# Designing a nanobody against a Moraxella VapC toxin

The starting design is a 117-residue nanobody set against a type II toxin-antitoxin system VapC family toxin from Moraxella. Every structure here, and every gain, loss or tie in binding, is computed rather than measured.

Target sequence: MKTPILLDSNIIIYTTNPEYGFLFEKLKPYQLSASKVSVIEVLGFHQLEPIDKTEYELFFNEIQLYDIDDKIIQKATEFRQAKKMSLGDAIILATAVIYQLPLMTRNTKDFEWIDDLTIINPFNVQ

Starting nanobody: QVQLQESGGGLVQPGGSLRLSCAASGSIGSKYYMGWYRQAPGKQREPVAISLSADSAIYAEPVKGRFTISRDNAQNKVYLQMNSLKPEDTAVYYCWLRYSGSIPKSWGQGTQVTVSS

Backbone model:
Amino acid sequence: MKTPILLDSNIIIYTTNPEYGFLFEKLKPYQLSASKVSVIEVLGFHQLEPIDKTEYELFFNEIQLYDIDDKIIQKATEFRQAKKMSLGDAIILATAVIYQLPLMTRNTKDFEWIDDLTIINPFNVQ
Amino acid sequence: QVQLQESGGGLVQPGGSLRLSCAASGSIGSKYYMGWYRQAPGKQREPVAISLSADSAIYAEPVKGRFTISRDNAQNKVYLQMNSLKPEDTAVYYCWLRYSGSIPKSWGQGTQVTVSS
């Protein structure tokens, strides 16, 4: 049984880049999930080539996606009032907190101010 | 666990053709995607083609109309027919496989394609 985890948008982007092939070993122990805000951030990139978009769509079809519903919106609003952060980061953080998910991100300092949140940086193996 | 082996690379004149093959072995499930990436000298790997199903594929813009991906599900092979080759197609070509419901891709070791007069 795999441990659930929430991915930030940049982790998802890294998964299609063969240069970051080590990520596959880091991701194997987990049941992967993402916020639907990551669908917008990844698939909405204006320079995204159609074949890359298809690859991301295949990835998103294989993981659990969390809706941006009213409780997520309310919690994300609270976080943005408490700390300067982007809209996307606030929604991802709210999702992690409400669903009690560990958060995988390369940018841990944006999220470490939250008590009781498990943060995993897959690049933290120097 | 699946192992991938590419073949069919080589030296070809501009305007020529090559057919790459990728054989998958090991424990292969019933639903998977296969595709090709390439890496030119000094550049990052870039996607070339994805076989979405027996009848459906998507191609990178630089190769549309010139390259055709196909697969033989009975033999667990994918092919890349490369026509009208150009010097800018020179690269190491890698095949990959990803099972539905699995995030990690399996990668081959690559096969060199060189387009030069």

Residues are numbered sequentially along each chain, without an antibody numbering scheme.

The nanobody's CDR2 rests on a target helix at I51, T54, E55 and L58. CDR3 reaches the target's F24, L32, F59 and E62, and its K105 forms a salt bridge with E55. Framework residues Y37, R45 and W107 gather around the target's P18.

Each design below alters the nanobody and is compared with the working design, the best one up to that point.

## 1. K31T, Y99L and S100A

Does binding rise after K31T, Y99L and S100A?

Prediction: No, it falls. The nanobody's K31 and Y99 have no steady hold on the target, while S100 donates a hydrogen bond to the target's E62, which alanine cannot do. The variant has no reliable modelled position, so the cause stays open.

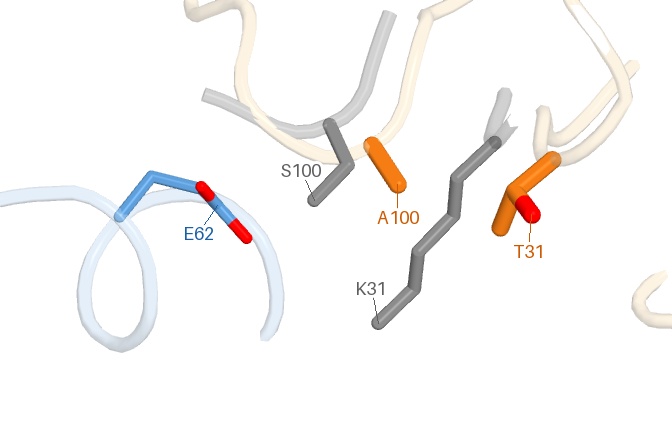
S100A and K31T with the target's E62, showing old side chains in gray, new ones in orange and target residues in blue. Dashes in these pictures mark polar contacts in a single prediction; the text goes by what most predictions agree on, which may be fewer bonds.

## 2. Y33K, I58V and Y59F

Is the Y33K, I58V, Y59F variant expected to keep, gain or lose binding?

Prediction: It is likely to lose binding. The nanobody's Y33 lies against the target's L58, its I58 against I51 and T54, and its Y59 only grazes I51. A charge beside leucine or a shorter side chain could weaken that packing, but the variant's placement is too uncertain to tell.

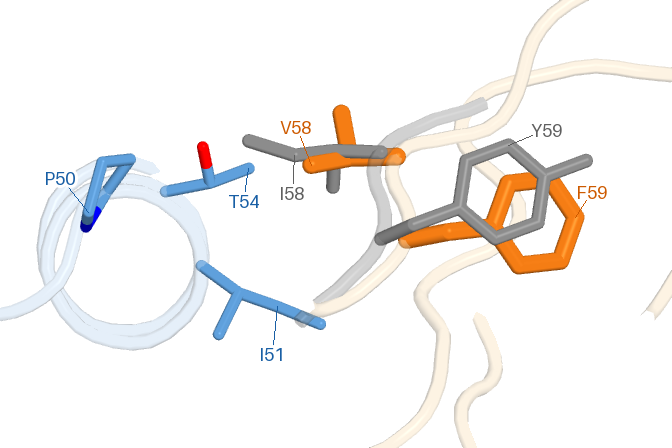
I58V and Y59F with the target's P50, I51 and T54.

## 3. K105R

Is K105R tolerated without loss of affinity?

Prediction: No, affinity is lost. The lysine leans on the target's F24 and pairs with E55. Arginine keeps the charge, so its broader tip may be the difficulty, though no dependable structure emerges to confirm this.

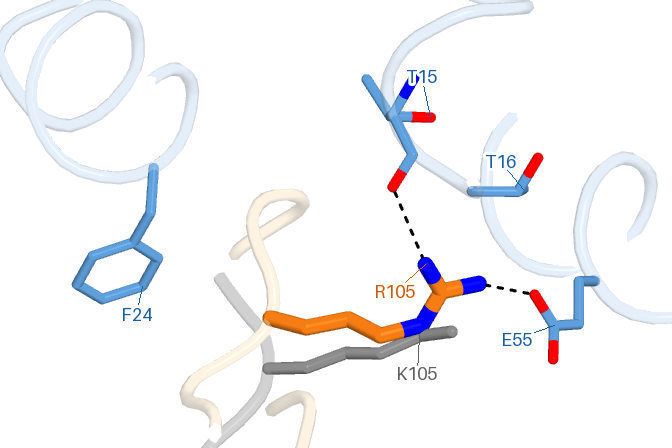
K105R with the target's T15, T16, F24 and E55.

## 4. I58T, Y99L and S100A

Do I58T, Y99L and S100A strengthen binding?

Prediction: Yes, by a large margin. The nanobody's T58 keeps isoleucine's contact with the target's I51, adds P50 and hydrogen-bonds to T54. L99 makes no steady contact, and A100 merely brushes the target's E62.

Threonine's methyl and hydroxyl plausibly suit this partly polar patch. Y99L and S100A also appear in design 1, which points toward I58T, although K31T clouds that comparison. All three changes enter the working design.

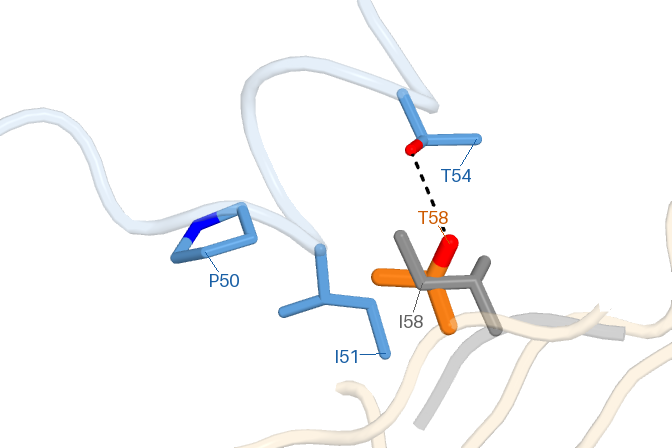
I58T with the target's P50, I51 and T54.

## 5. W96M and G101I

What is expected of W96M with G101I?

Prediction: It is likely to lose much of its binding. The nanobody's W96 skims the target's E55, and the backbone of G101 hydrogen-bonds to E62. Isoleucine may crowd a spot suited to glycine, or the loop may need tryptophan's support. The variant cannot be placed with confidence.

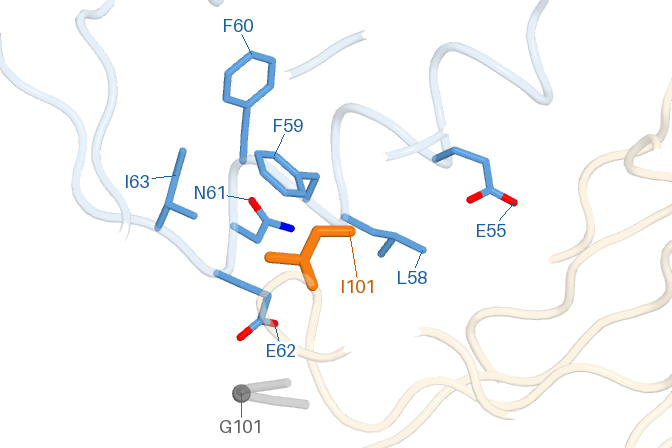
G101I, laid onto the earlier design's pose, with the target's E55, L58, F59 and E62.

## 6. L52I

Can the nanobody take L52I without losing affinity?

Prediction: Yes, affinity is about unchanged. Leucine touches the target's T54 and L58, whereas isoleucine keeps only T54. The nanobody's T58 gains packing against T54, perhaps compensating. The working design retains leucine.

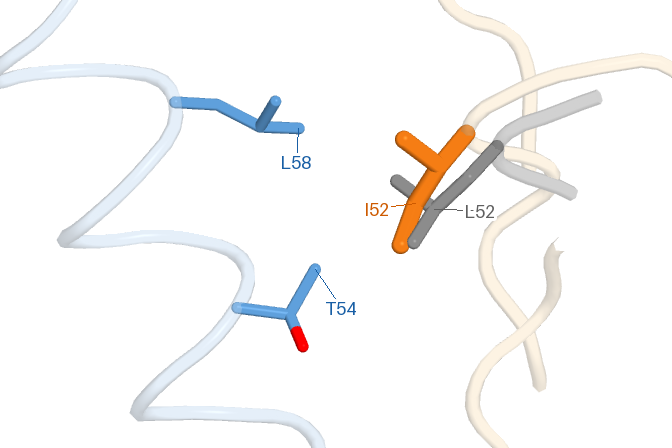
L52I with the target's T54 and L58.

## 7. P104Y

Does binding rise after P104Y?

Prediction: Yes, it rises. Proline touches only the target's F24. Tyrosine keeps that contact, extends to K28 and hydrogen-bonds to its backbone. The longer, hydroxyl-tipped side chain seems to use surface that proline cannot reach, outweighing the loss of the nanobody's Y37 and W107 contacts with the target's P18. P104Y joins the working design.

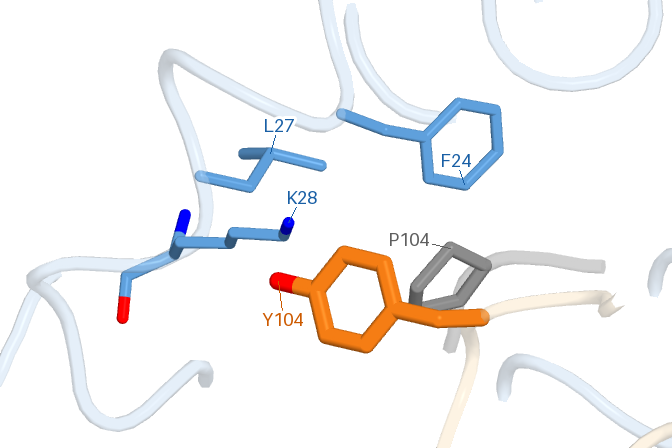
P104Y with the target's F24, L27 and K28.

## 8. R98S

Should the R98S variant keep, gain or lose binding?

Prediction: It is likely to keep it. Arginine lies along the target's L58, hydrogen-bonds to its backbone and forms a salt bridge with E62. Serine holds none of these contacts, suggesting that they bring little net benefit, perhaps because water competes for the polar groups. The working design keeps R98.

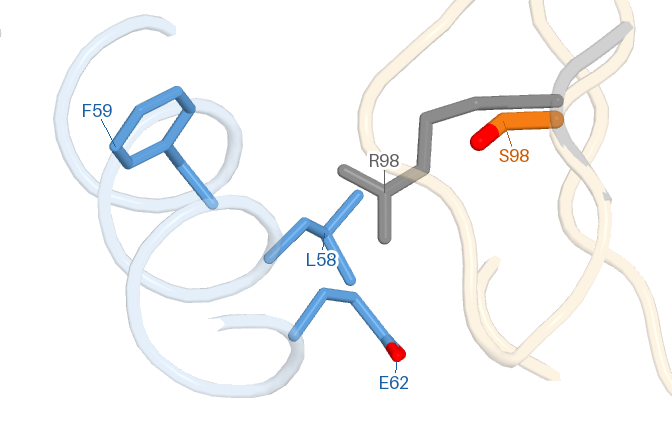
R98S with the target's L58, F59 and E62.

## 9. I50D

Is I50D tolerated?

Prediction: No, affinity drops sharply. Isoleucine spans the target's I51, T54 and E55, while aspartate meets only T54. The nanobody's T58 also lets go of T54, and its A60 of I51. A negative charge probably sits badly between a hydrophobic side chain and a glutamate.

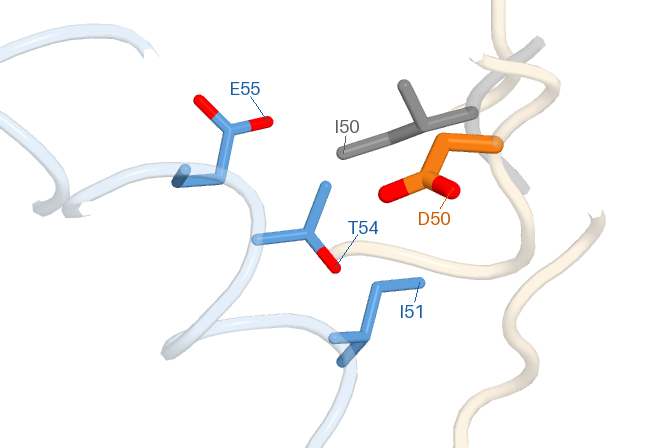
I50D with the target's I51, T54 and E55.

## 10. I50M and Y59K

Do I50M and Y59K raise binding?

Prediction: No, it falls a long way. Methionine reaches the same target residues as isoleucine, and lysine grazes the target's I51 as tyrosine does. Elsewhere, the nanobody's T58 loses its hydrogen bond to T54 and its L52 leaves the target's L58, though the framework gains contacts. CDR2 may settle differently, but neither change can be singled out.

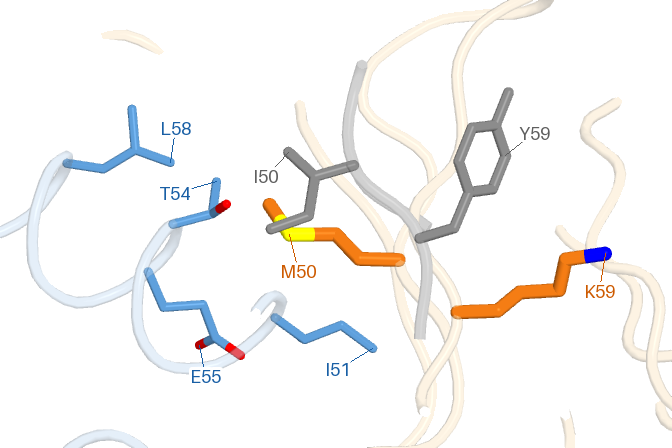
I50M and Y59K with the target's I51, T54, E55 and L58.

## 11. Y59N

How is the Y59N variant expected to fare?

Prediction: It is likely to lose binding. Both side chains barely reach the target's I51, so direct contact explains little. The nanobody's T58 stops packing against T54 and its Q44 leaves the target's E19, hinting that the tyrosine helps position other residues.

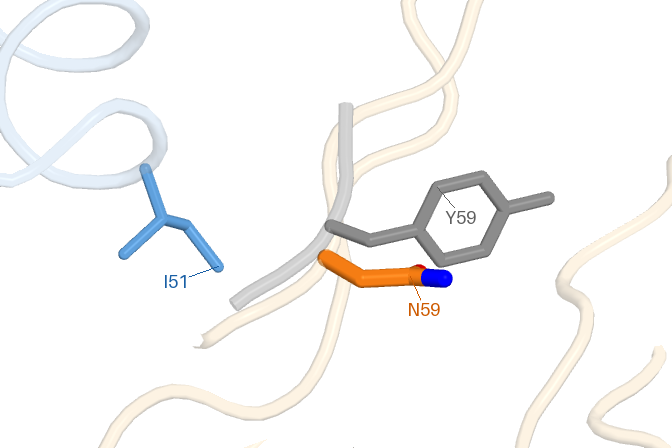
Y59N with the target's I51.

## 12. I50V and L52A

Does affinity survive I50V and L52A intact?

Prediction: No, some is lost. Valine holds the target's I51 and T54 but no longer reaches E55. Alanine gives up leucine's contacts with the target's T54 and L58. Trimming both side chains probably leaves the helix less well covered.

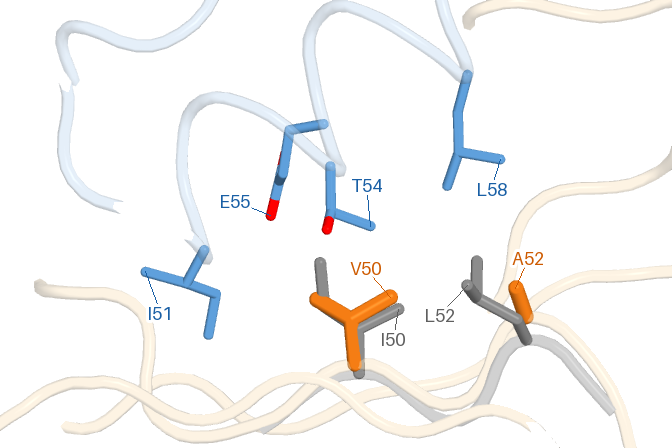
I50V and L52A with the target's I51, T54, E55 and L58.

## 13. I103F

Is binding higher with I103F?

Prediction: No, it is much lower. Isoleucine sits against the target's F24, F59 and E62. Phenylalanine keeps F24 and F59, leaves E62 and adds L27 and L32. This broader hydrophobic contact does not explain the fall, though the ring may be too bulky to fit without strain.

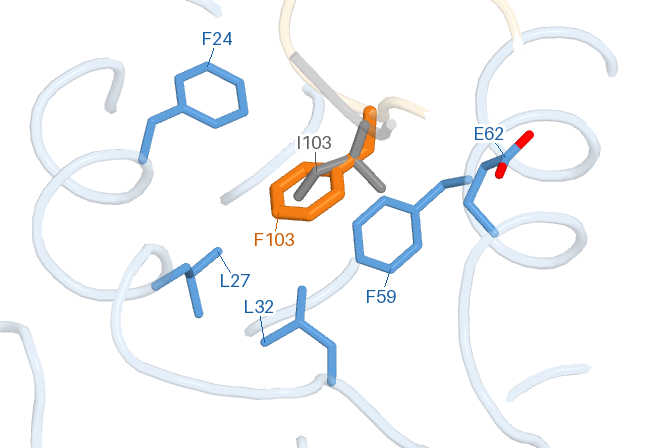
I103F with the target's F24, L27, L32, F59 and E62.

## 14. Y59Q and I103Y

Will the Y59Q, I103Y variant keep, gain or lose binding?

Prediction: It is likely to lose heavily. Glutamine, like the tyrosine it replaces, hardly meets the target's I51. Y103 touches the same target residues as F103 in design 13, and the nanobody's R98 loses its salt bridge to E62. This fits a poor tolerance for rings at 103, although Y59Q may contribute.

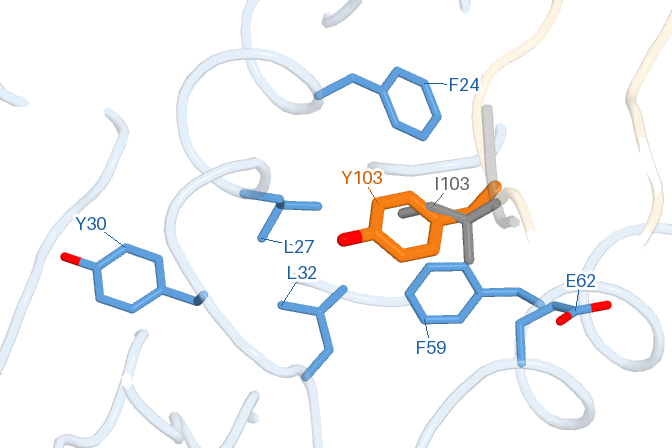
I103Y with the target's F24, L27, L32 and F59.

## 15. Y59V, R98T and K105A

Are Y59V, R98T and K105A tolerated together?

Prediction: No, much affinity is lost, and the variant has no trustworthy placement. The changes remove a light touch on the target's I51 and the salt bridges to E62 and E55. Since R98S is neutral, the nanobody's positions 59 and 105 are the likelier causes.

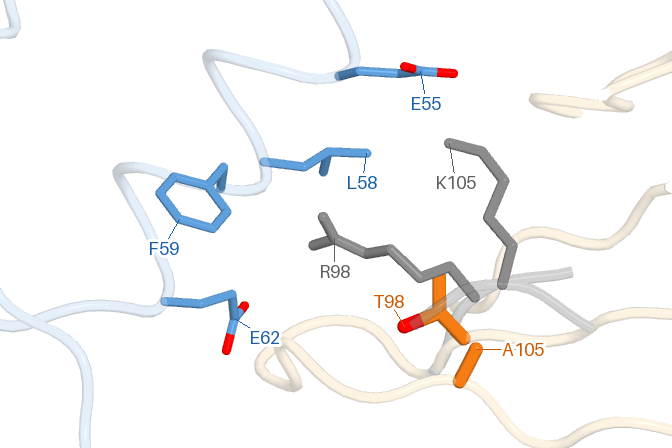
R98T and K105A with the target's E55, L58, F59 and E62.

## 16. Y59G, R98K and Y104L

Does binding rise after Y59G, R98K and Y104L?

Prediction: No, it falls steeply. G59 stays marginal to the target's I51, and K98 only brushes E62, abandoning arginine's hold on L58. L104 retains the target's F24 but loses the packing and hydrogen bond at K28. That lost reach may matter, as may glycine's flexibility in CDR2.

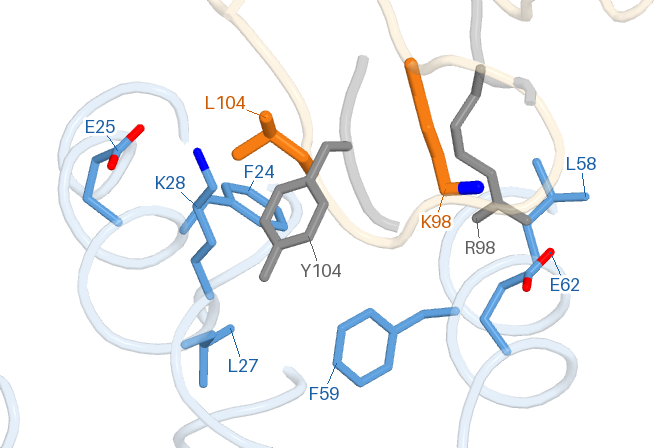
Y104L and R98K with the target's F24, K28, L58 and E62.

## 17. Y59N, R98Y and Y104F

What is the outlook for Y59N, R98Y and Y104F?

Prediction: A large loss of binding is likely. N59 still skims the target's I51, and Y98 trades arginine's polar bonds for packing on L58 and E62. F104 touches the target's K28, but lacks the hydroxyl to bond with it and leaves F24. Y59N is unfavorable alone, and the other changes may deepen the loss.

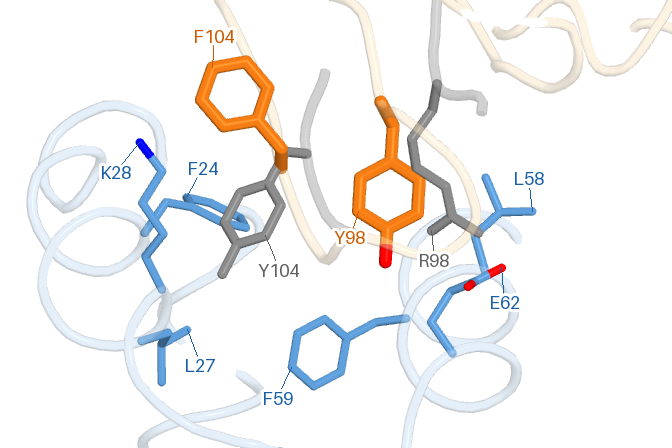
R98Y and Y104F with the target's F24, K28, L58 and E62.

## 18. Y33V and R98F

Are Y33V and R98F tolerated without loss of affinity?

Prediction: Yes, and affinity even improves. Valine preserves tyrosine's contact with the target's L58. Phenylalanine gives up arginine's polar bonds and lies across the target's L58, F59 and E62, while the nanobody's R45 gains contacts with T16 and N17.

A nonpolar ring plausibly suits this largely hydrophobic patch, and the smaller valine may make room for it. Neither change is tested alone, and both enter the working design.

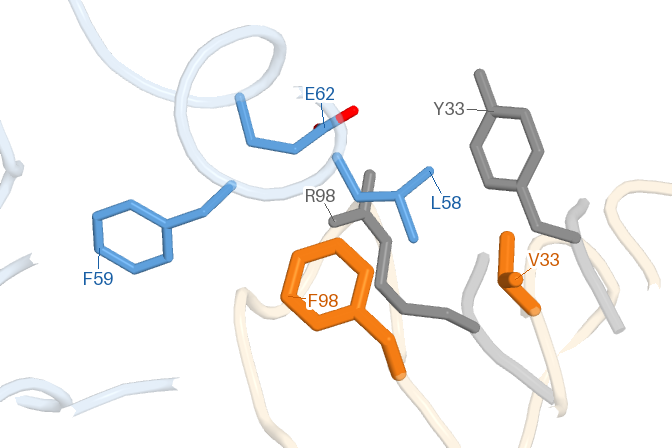
R98F and Y33V with the target's L58, F59 and E62.

## The final design

Design 18 is the best overall, with predicted binding far above the start and a confidently modelled interface. It carries Y33V, I58T, R98F, Y99L, S100A and P104Y.

Final nanobody: QVQLQESGGGLVQPGGSLRLSCAASGSIGSKYVMGWYRQAPGKQREPVAISLSADSATYAEPVKGRFTISRDNAQNKVYLQMNSLKPEDTAVYYCWLFLAGSIYKSWGQGTQVTVSS

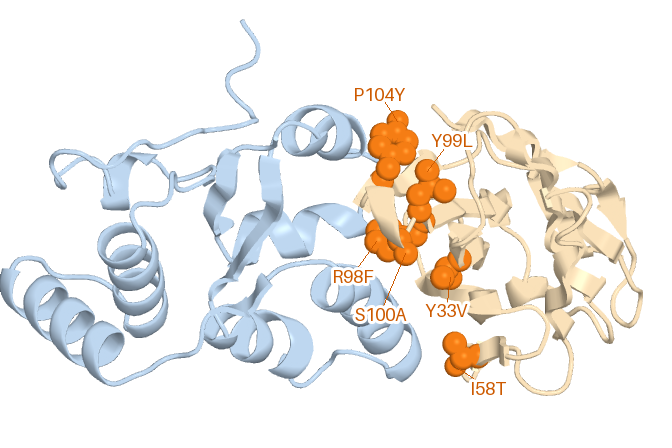
The final complex, with the target in pale blue, the nanobody in pale orange and side chains that differ from the start as orange spheres.

## What this target wants

The predictions favor close, mostly nonpolar coverage of the target helix from I51 to E62. In CDR2, that means isoleucine at 50, leucine or isoleucine at 52, and threonine at 58, backed by Y59 despite its slight contact. The nanobody's F98, paired with V33, covers the target's L58 and F59.

Toward the target's F24, they favor the nanobody's I103, Y104 and K105, with the lysine also pairing with E55. Framework residues Y37, R45 and W107 cover the target's loop around P18. Individual hydrogen bonds deserve less trust: in the final model, Y104 bonds to the target's E25 instead of K28, and T58 no longer bonds to T54.

The predictions argue against aspartate at nanobody position 50, aromatic rings at 103, arginine at 105, replacing Y59, and combining W96M with G101I. Extra contacts or a preserved charge do not by themselves bring better predicted binding.